The target was a YwqK family antitoxin from a Methylococcaceae bacterium: MLGLISVKLREIEANNVSNEKNGWVTEYYDNGEKKEEGFYQNGKLEGLLTVWGEDGQRQYEEHYKNGMLDGLLTMYAINGGWVHRIENYKAGQLEGMVQTFYEGGQVKMESEYKKGQKNGVTTWFFENGEVEVLTK

The starting design was a 66-residue minibinder: MDDDDDDDEAEFERMLRWLLERNPARIRAFLDDGDLDDNDRAFIVAKGRRLEEEEREERGEDDDDQ

A model of the two together, with the target as the first chain:
Amino acid sequence: MLGLISVKLREIEANNVSNEKNGWVTEYYDNGEKKEEGFYQNGKLEGLLTVWGEDGQRQYEEHYKNGMLDGLLTMYAINGGWVHRIENYKAGQLEGMVQTFYEGGQVKMESEYKKGQKNGVTTWFFENGEVEVLTK
Amino acid sequence: MDDDDDDDEAEFERMLRWLLERNPARIRAFLDDGDLDDNDRAFIVAKGRRLEEEEREERGEDDDDQ
Repeated sequence: MLGLISVKLREIEANNVSNEKNGWVTEYYDNGEKKEEGFYQNGKLEGLLTVWGEDGQRQYEEHYKNGMLDGLLTMYAINGGWVHRIENYKAGQLEGMVQTFYEGGQVKMESEYKKGQKNGVTTWFFENGEVEVLTK
Repeated sequence: MDDDDDDDEAEFERMLRWLLERNPARIRAFLDDGDLDDNDRAFIVAKGRRLEEEEREERGEDDDDQ
């Protein structure tokens, strides 16, 4: 009896929260701008998650499969919305290219990852596209 | 100068440490890059805040602690 009552209501509330997240879910800041938006199946992110700042600009986008990062992660620059960085994930781990960009869209840096670990060298570029340096 | 600059630095450092302790793999590529610019720092703060809030909600624990 008392043991059941001492089970924290927060555990019950946490379990109930998962039941409310199915389909597209949008959350907002107090100022009315979108904070985040994602698709959920059985309480787990599936597909695209978009996150915004209080100023209404996109901050980043992630792709999920069954609650795990799977696919592209895109990071947007704070003042202009251009793509600053991309990362590729498979089953929650970095897998594939990681690239950063100059504002004009030229690649600034790129690395390859396998199962969360850097695979090979990192290549750095000047804005004109010429290789600046290779680092390990 | 903007009064918020000191708060932003402190928040970034707090979130970076939080992420390093709990999920360094999420920021490993940033750690490999070395120099973090303002866009990198903004992402780290945004991501860290979201994950911190998620962890708090999942545990159902409050901030008044036993």

The site lay mostly across the target's β-strands, where a hydrophobic patch of Y60, L73 and M75 was accompanied by the acidic E36 and E62 and by H84 and R85. The binder laid its third helix over that patch and the two acids, while its second helix reached target M75, R85, V98 and Y113. All structures and binding effects described here were predicted by a model, and none was measured in an experiment.

## Candidate 1: F43->L

F43->L ranked far lower than the start. In helix 3, the binder's phenylalanine had rested against target Y60, L73 and M75, and with leucine the model could not place the binder reliably. The smaller side chain probably filled this patch less well than a broad ring.

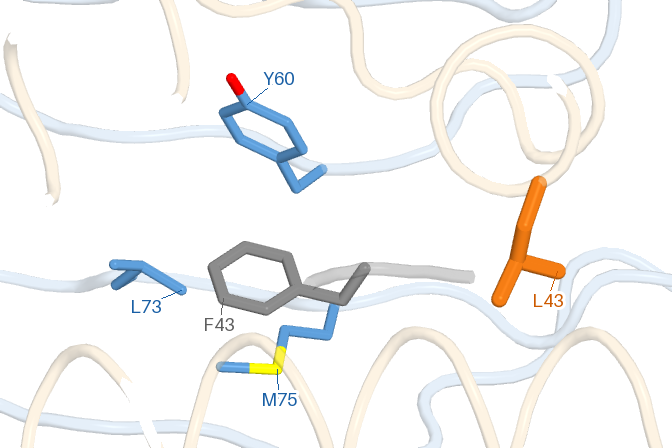
F43->L laid onto the earlier pose, with the old side chain gray, the new one orange, and target Y60, L73 and M75 blue. Only one of the repeated predictions is pictured each time, with dashes for its possible hydrogen bonds; the discussion ignores those that don't recur across predictions.

## Candidate 2: D38->S

D38->S left the ranking essentially unchanged. Both aspartate and serine only grazed target I78 from helix 3, so there seemed to be little to lose. The start remained the running best.

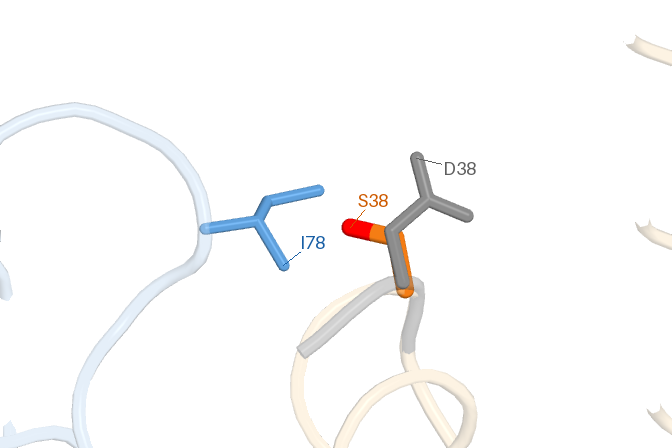
D38->S beside target I78.

## Candidate 3: R50->N

R50->N was predicted to weaken binding greatly. The helix 3 arginine had lain against target E36 and formed a salt bridge with it. Asparagine, short and neutral, presumably could not stand in for it, and no convincing complex emerged.

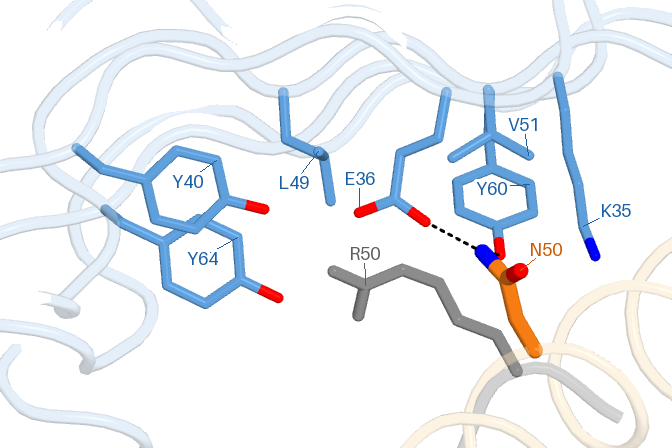
R50->N with target residues including E36, Y40 and L49.

## Candidate 4: N39->Y/F43->Y

The calculation strongly disfavored N39->Y/F43->Y. Binder N39 had nestled against target A77 and H84 and hydrogen-bonded to the backbone of I78, while binder F43 covered the hydrophobic patch. With the tyrosines, the binding mode became uncertain. Crowding at 39 or a buried hydroxyl at 43 could have been responsible, but the two were not separated.

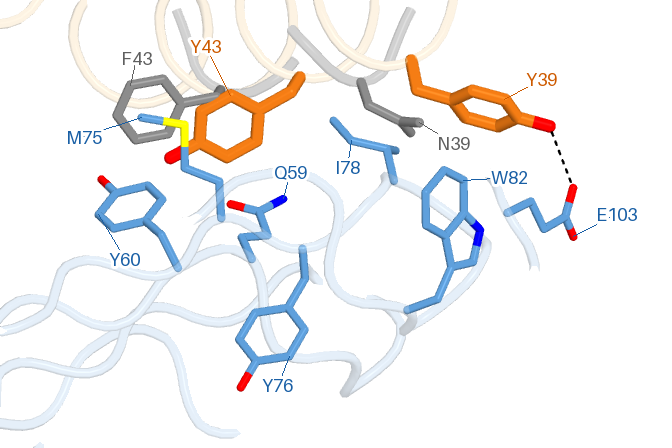
N39->Y/F43->Y with target residues including Y60, M75, I78 and W82.

## Candidate 5: D38->E

With D38->E, predicted binding stayed about the same. The longer acid made fuller contact with target I78, and binder D33 gained a contact with target M109. Neither addition brought a clear benefit, and the replacement was not kept.

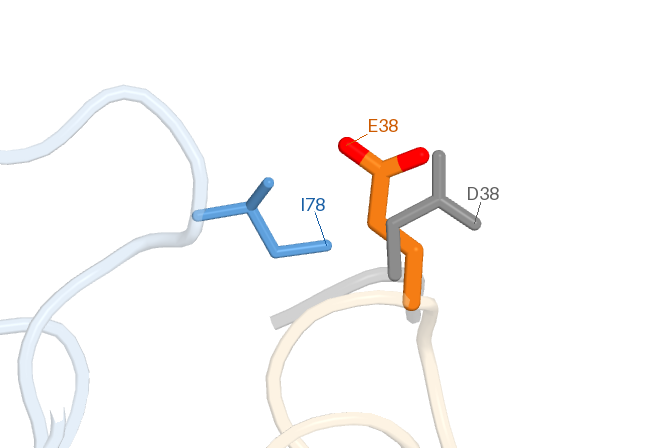
D38->E next to target I78.

## Candidate 6: R50->E

R50->E made the design far less likely to bind, by the model. It put an acid where the binder's arginine had paired with target E36, probably turning attraction into repulsion, and no dependable pose was found.

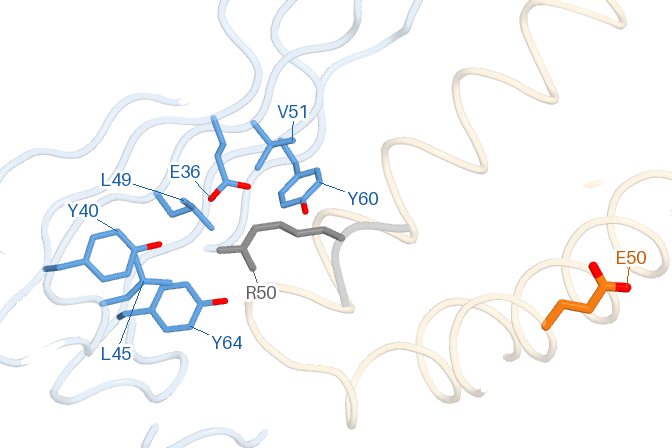
R50->E laid onto the earlier pose, with target residues including E36, Y40 and L49.

## Candidate 7: E58->D

E58->D ranked level with the running best. This position, late in helix 3, had no persistent contact with the target as either acid, and the charge was conserved.

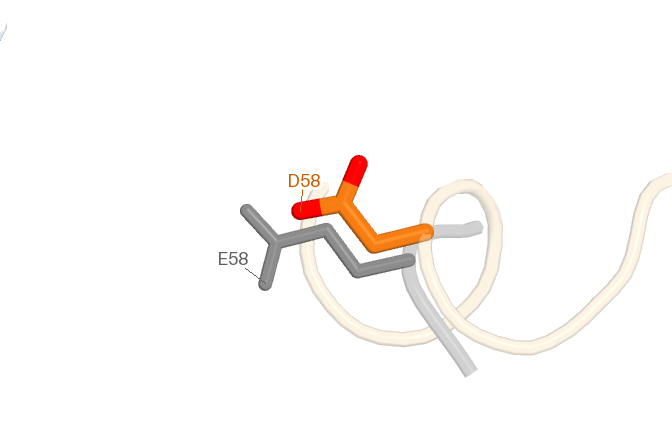
E58->D, with no target residue near enough to draw.

## Candidate 8: G60->S

The calculation was indifferent to G60->S. Neither residue engaged the target steadily from the end of helix 3. Elsewhere, binder D40 and A42 settled against target H84 and I78, respectively, but the start remained the running best.

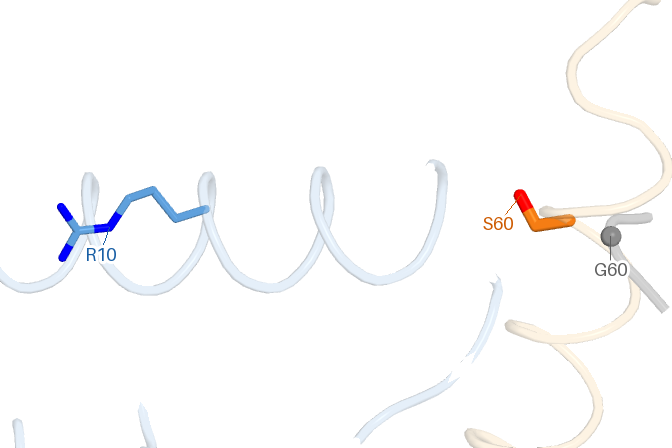
G60->S with target R10.

## Candidate 9: N39->S

N39->S was predicted to bind far worse. The binder's asparagine had fitted against target A77 and H84 while bonding to the I78 backbone, and without it the model lost confidence in the complex. Serine can also hydrogen-bond, but was probably too short to reproduce that geometry.

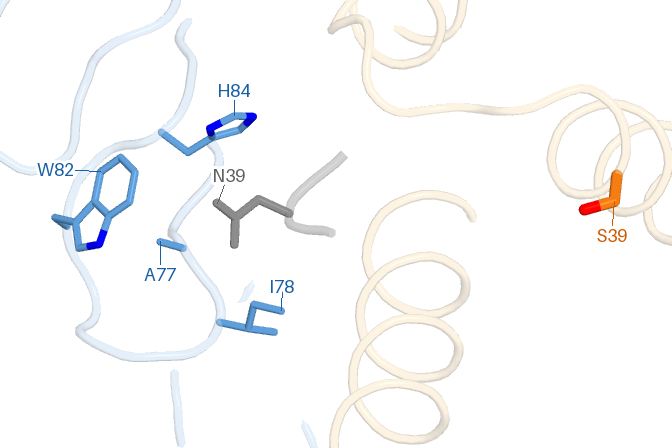
N39->S laid onto the earlier pose, with target A77, I78, W82 and H84.

## Candidate 10: M15->R

M15->R made no appreciable difference to the ranking. The position sat in helix 1, where neither side chain kept contact with the target, which likely explained why even a new charge was tolerated.

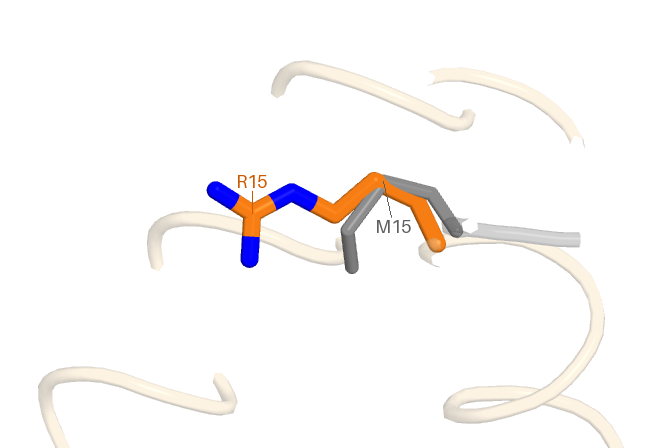
M15->R, with no target residue within drawing range.

## Candidate 11: F43->D/K47->E

F43->D/K47->E ranked far lower. In helix 3, F43 had covered the hydrophobic patch, and K47 had leaned on target Y60 and formed a salt bridge with target E62. The variant had no reliable placement. Burying an acid at 43 and setting another opposite E62 were both plausible costs, though their shares were unknown.

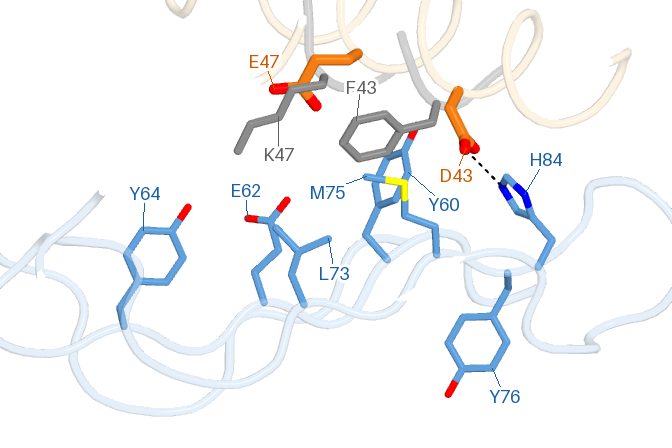
F43->D/K47->E with target residues including Y60, E62, L73 and M75.

## Candidate 12: R26->L

R26->L ranked higher and became the running best. In helix 2, the arginine had pressed against target L69, whereas leucine only brushed target L69, E87 and Y89. Such light contacts did not readily explain the gain. An uncharged, helix-friendly side chain may simply have suited this partly hydrophobic edge.

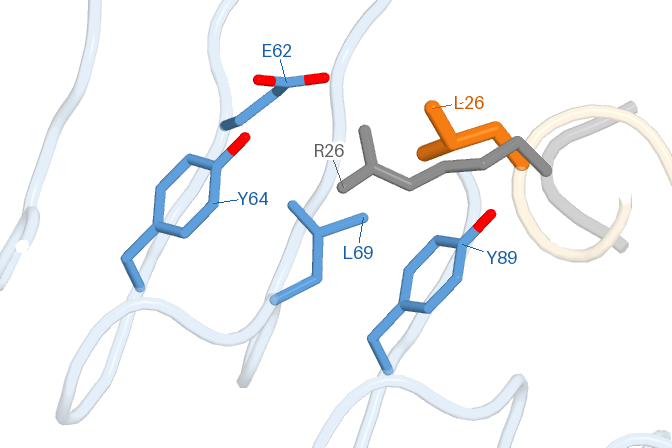
R26->L with target E62, Y64, L69 and Y89.

## Candidate 13: R50->H/E53->M

R50->H/E53->M, made with L26 in place, was heavily disfavored by the calculation. In the running best, binder R50 and E53 formed salt bridges from helix 3 to target E36 and K35, respectively. The replacements gave up both charge pairs, and the pose became uncertain. The drop matched the earlier results at 50, leaving the cost at 53 unresolved.

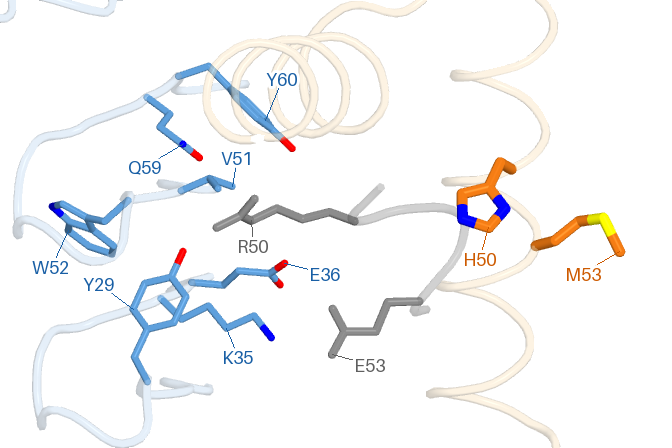
R50->H/E53->M laid onto the earlier pose, with target residues including K35 and E36.

## Candidate 14: A25->Y/F30->R

A25->Y/F30->R was predicted to weaken binding. Binder position 25 in helix 2 only skimmed the surface around target Y89, before and after. Binder R30 kept the phenylalanine's contacts with target M75 and R85 and added a salt bridge to target E87, but brought its positive charge close to R85. Binder A29 also lost target V98, and binder D32 lost its hydrogen bond to target Y113. Repulsion was a plausible cause, although the tyrosine could not be excluded.

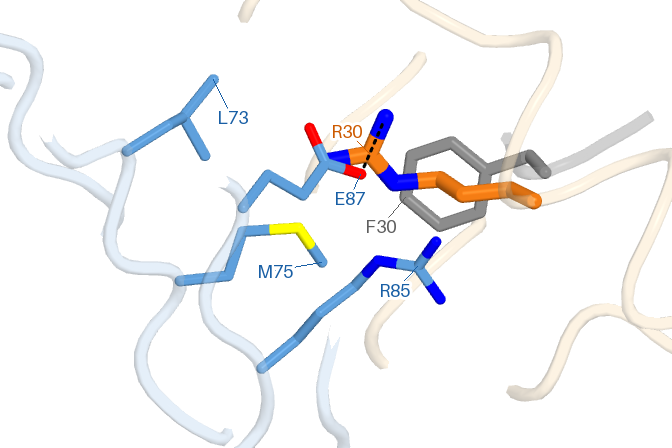
F30->R with target L73, M75, R85 and E87.

## Candidate 15: F30->L/E57->R

The calculation favored F30->L/E57->R, and both replacements joined L26 in the running best. Binder L30 preserved the contacts with target M75 and R85 without adding charge. In helix 3, where E57 had lacked a steady partner, R57 formed a salt bridge with target E27, albeit near the like charges of target K21 and K35. Binder A46 also came against target Y60. The new bridge may have helped, but neither replacement was tested alone.

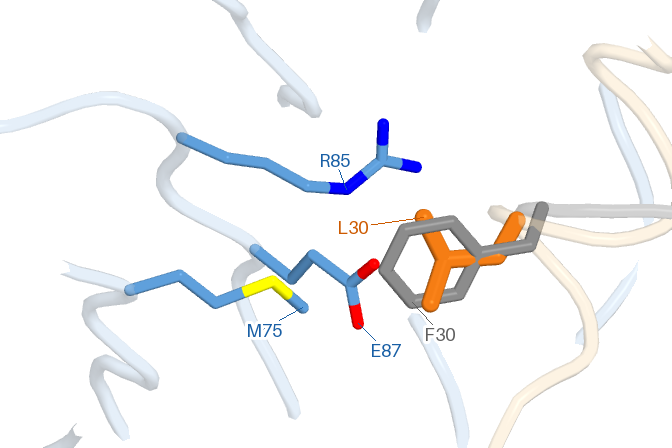
F30->L with target M75, R85 and E87.

## Candidate 16: A25->H

A25->H was predicted to bind about as well as the running best and was not retained. The binder's alanine now had no lasting contact, and histidine reached target Y89 and G92 only glancingly, as expected of a peripheral position.

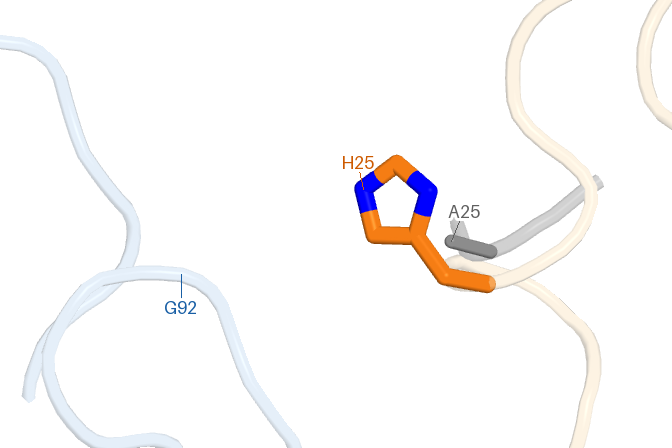
A25->H near target G92.

## Candidate 17: D33->N/K47->V

By the model, D33->N/K47->V was much less likely to bind. The salt bridges from binder D33 to target R85 and from binder K47 to target E62 both disappeared. V47 still touched target Y60, but the binder moved toward target L4 and I5, and helix 2 lost contacts with target M75, V98 and Y113. One or both bridges had probably held it in register.

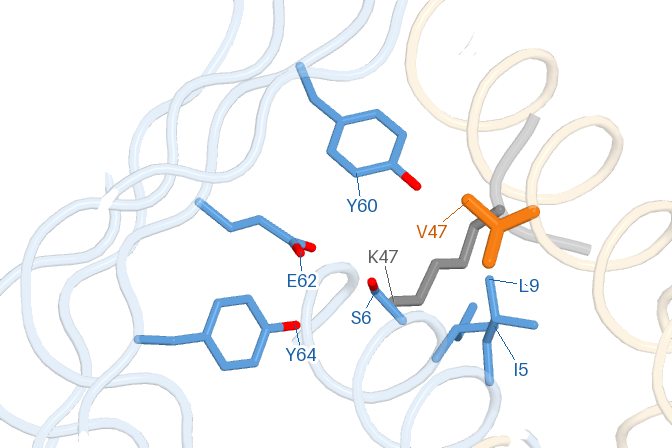
K47->V with target residues including I5, Y60 and E62.

## Candidate 18: R50->E

R50->E, repeated on the newer running best, again ranked far lower. Here the binder's arginine had touched target L49 and hydrogen-bonded to target Y40, besides pairing with E36. Glutamate left no credible complex, so the retained replacements did not compensate for the charge reversal.

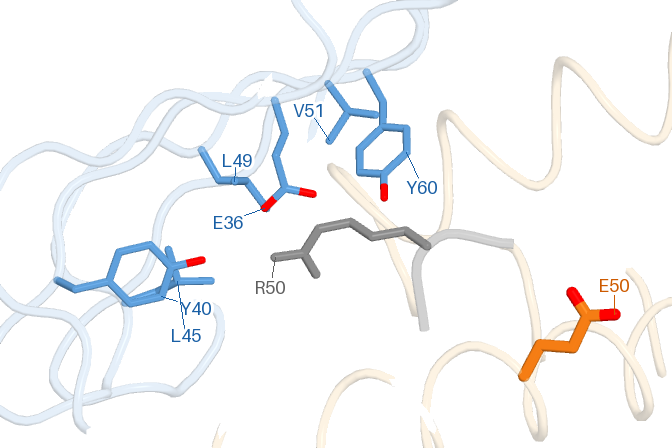
R50->E laid onto the earlier pose, with target residues including E36, Y40, L45 and L49.

## Candidate 19: D40->E

D40->E was predicted to weaken binding sharply. The helix 3 aspartate had hydrogen-bonded to target H84. Glutamate instead lay against target L2 and H84 and formed a salt bridge with target R85, while the binder shifted and helix 2 lost contacts with target M75, V98 and Y113. One extra methylene apparently upset the fit, despite the new bridge.

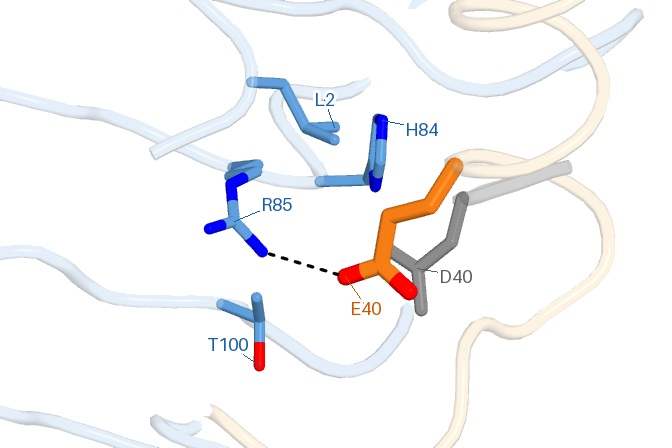
D40->E with target L2, H84, R85 and T100.

## The final design and the target's preferences

The overall best was candidate 15, carrying R26->L/F30->L/E57->R. It ranked far higher than the start, and its interface was predicted with confidence.

Its sequence was: MDDDDDDDEAEFERMLRWLLERNPALIRALLDDGDLDDNDRAFIVAKGRRLEEEERRERGEDDDDQ

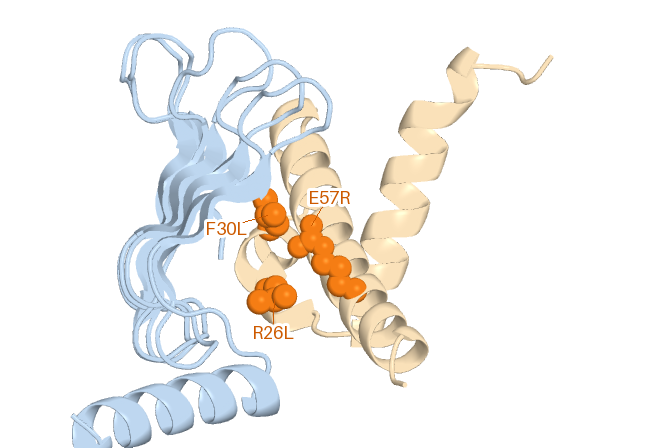
The final complex, with the target pale blue, the binder pale orange, and the side chains that differ from the start as orange spheres.

The predictions favored a binder whose third helix combined a hydrophobic center with closely matched polar groups. That meant phenylalanine at 43 over target Y60, L73 and M75, arginine at 50 against target E36, asparagine at 39 for the target I78 backbone, and a short acid at 40 for target H84. Binder D33, K47 and E53 complemented target R85, E62 and K35, although each was changed only alongside another residue.

On helix 2, the favored design had leucines at 26 and 30, with A29 against target L94, V98 and Y113, and D32 hydrogen-bonded to Y113. The support for L30 was shared with R57, which reached target E27 from helix 3. Binder positions 15, 38, 58 and 60 tolerated what was tried, as 25 did histidine, without predicted gain.

The predictions argued against shrinking binder residues 39, 43 or 50, lengthening 40, or facing target E36 with an acid. Less certainly, they disfavored charge on the hydrophobic patch and a positive side chain at binder position 30, beside target R85.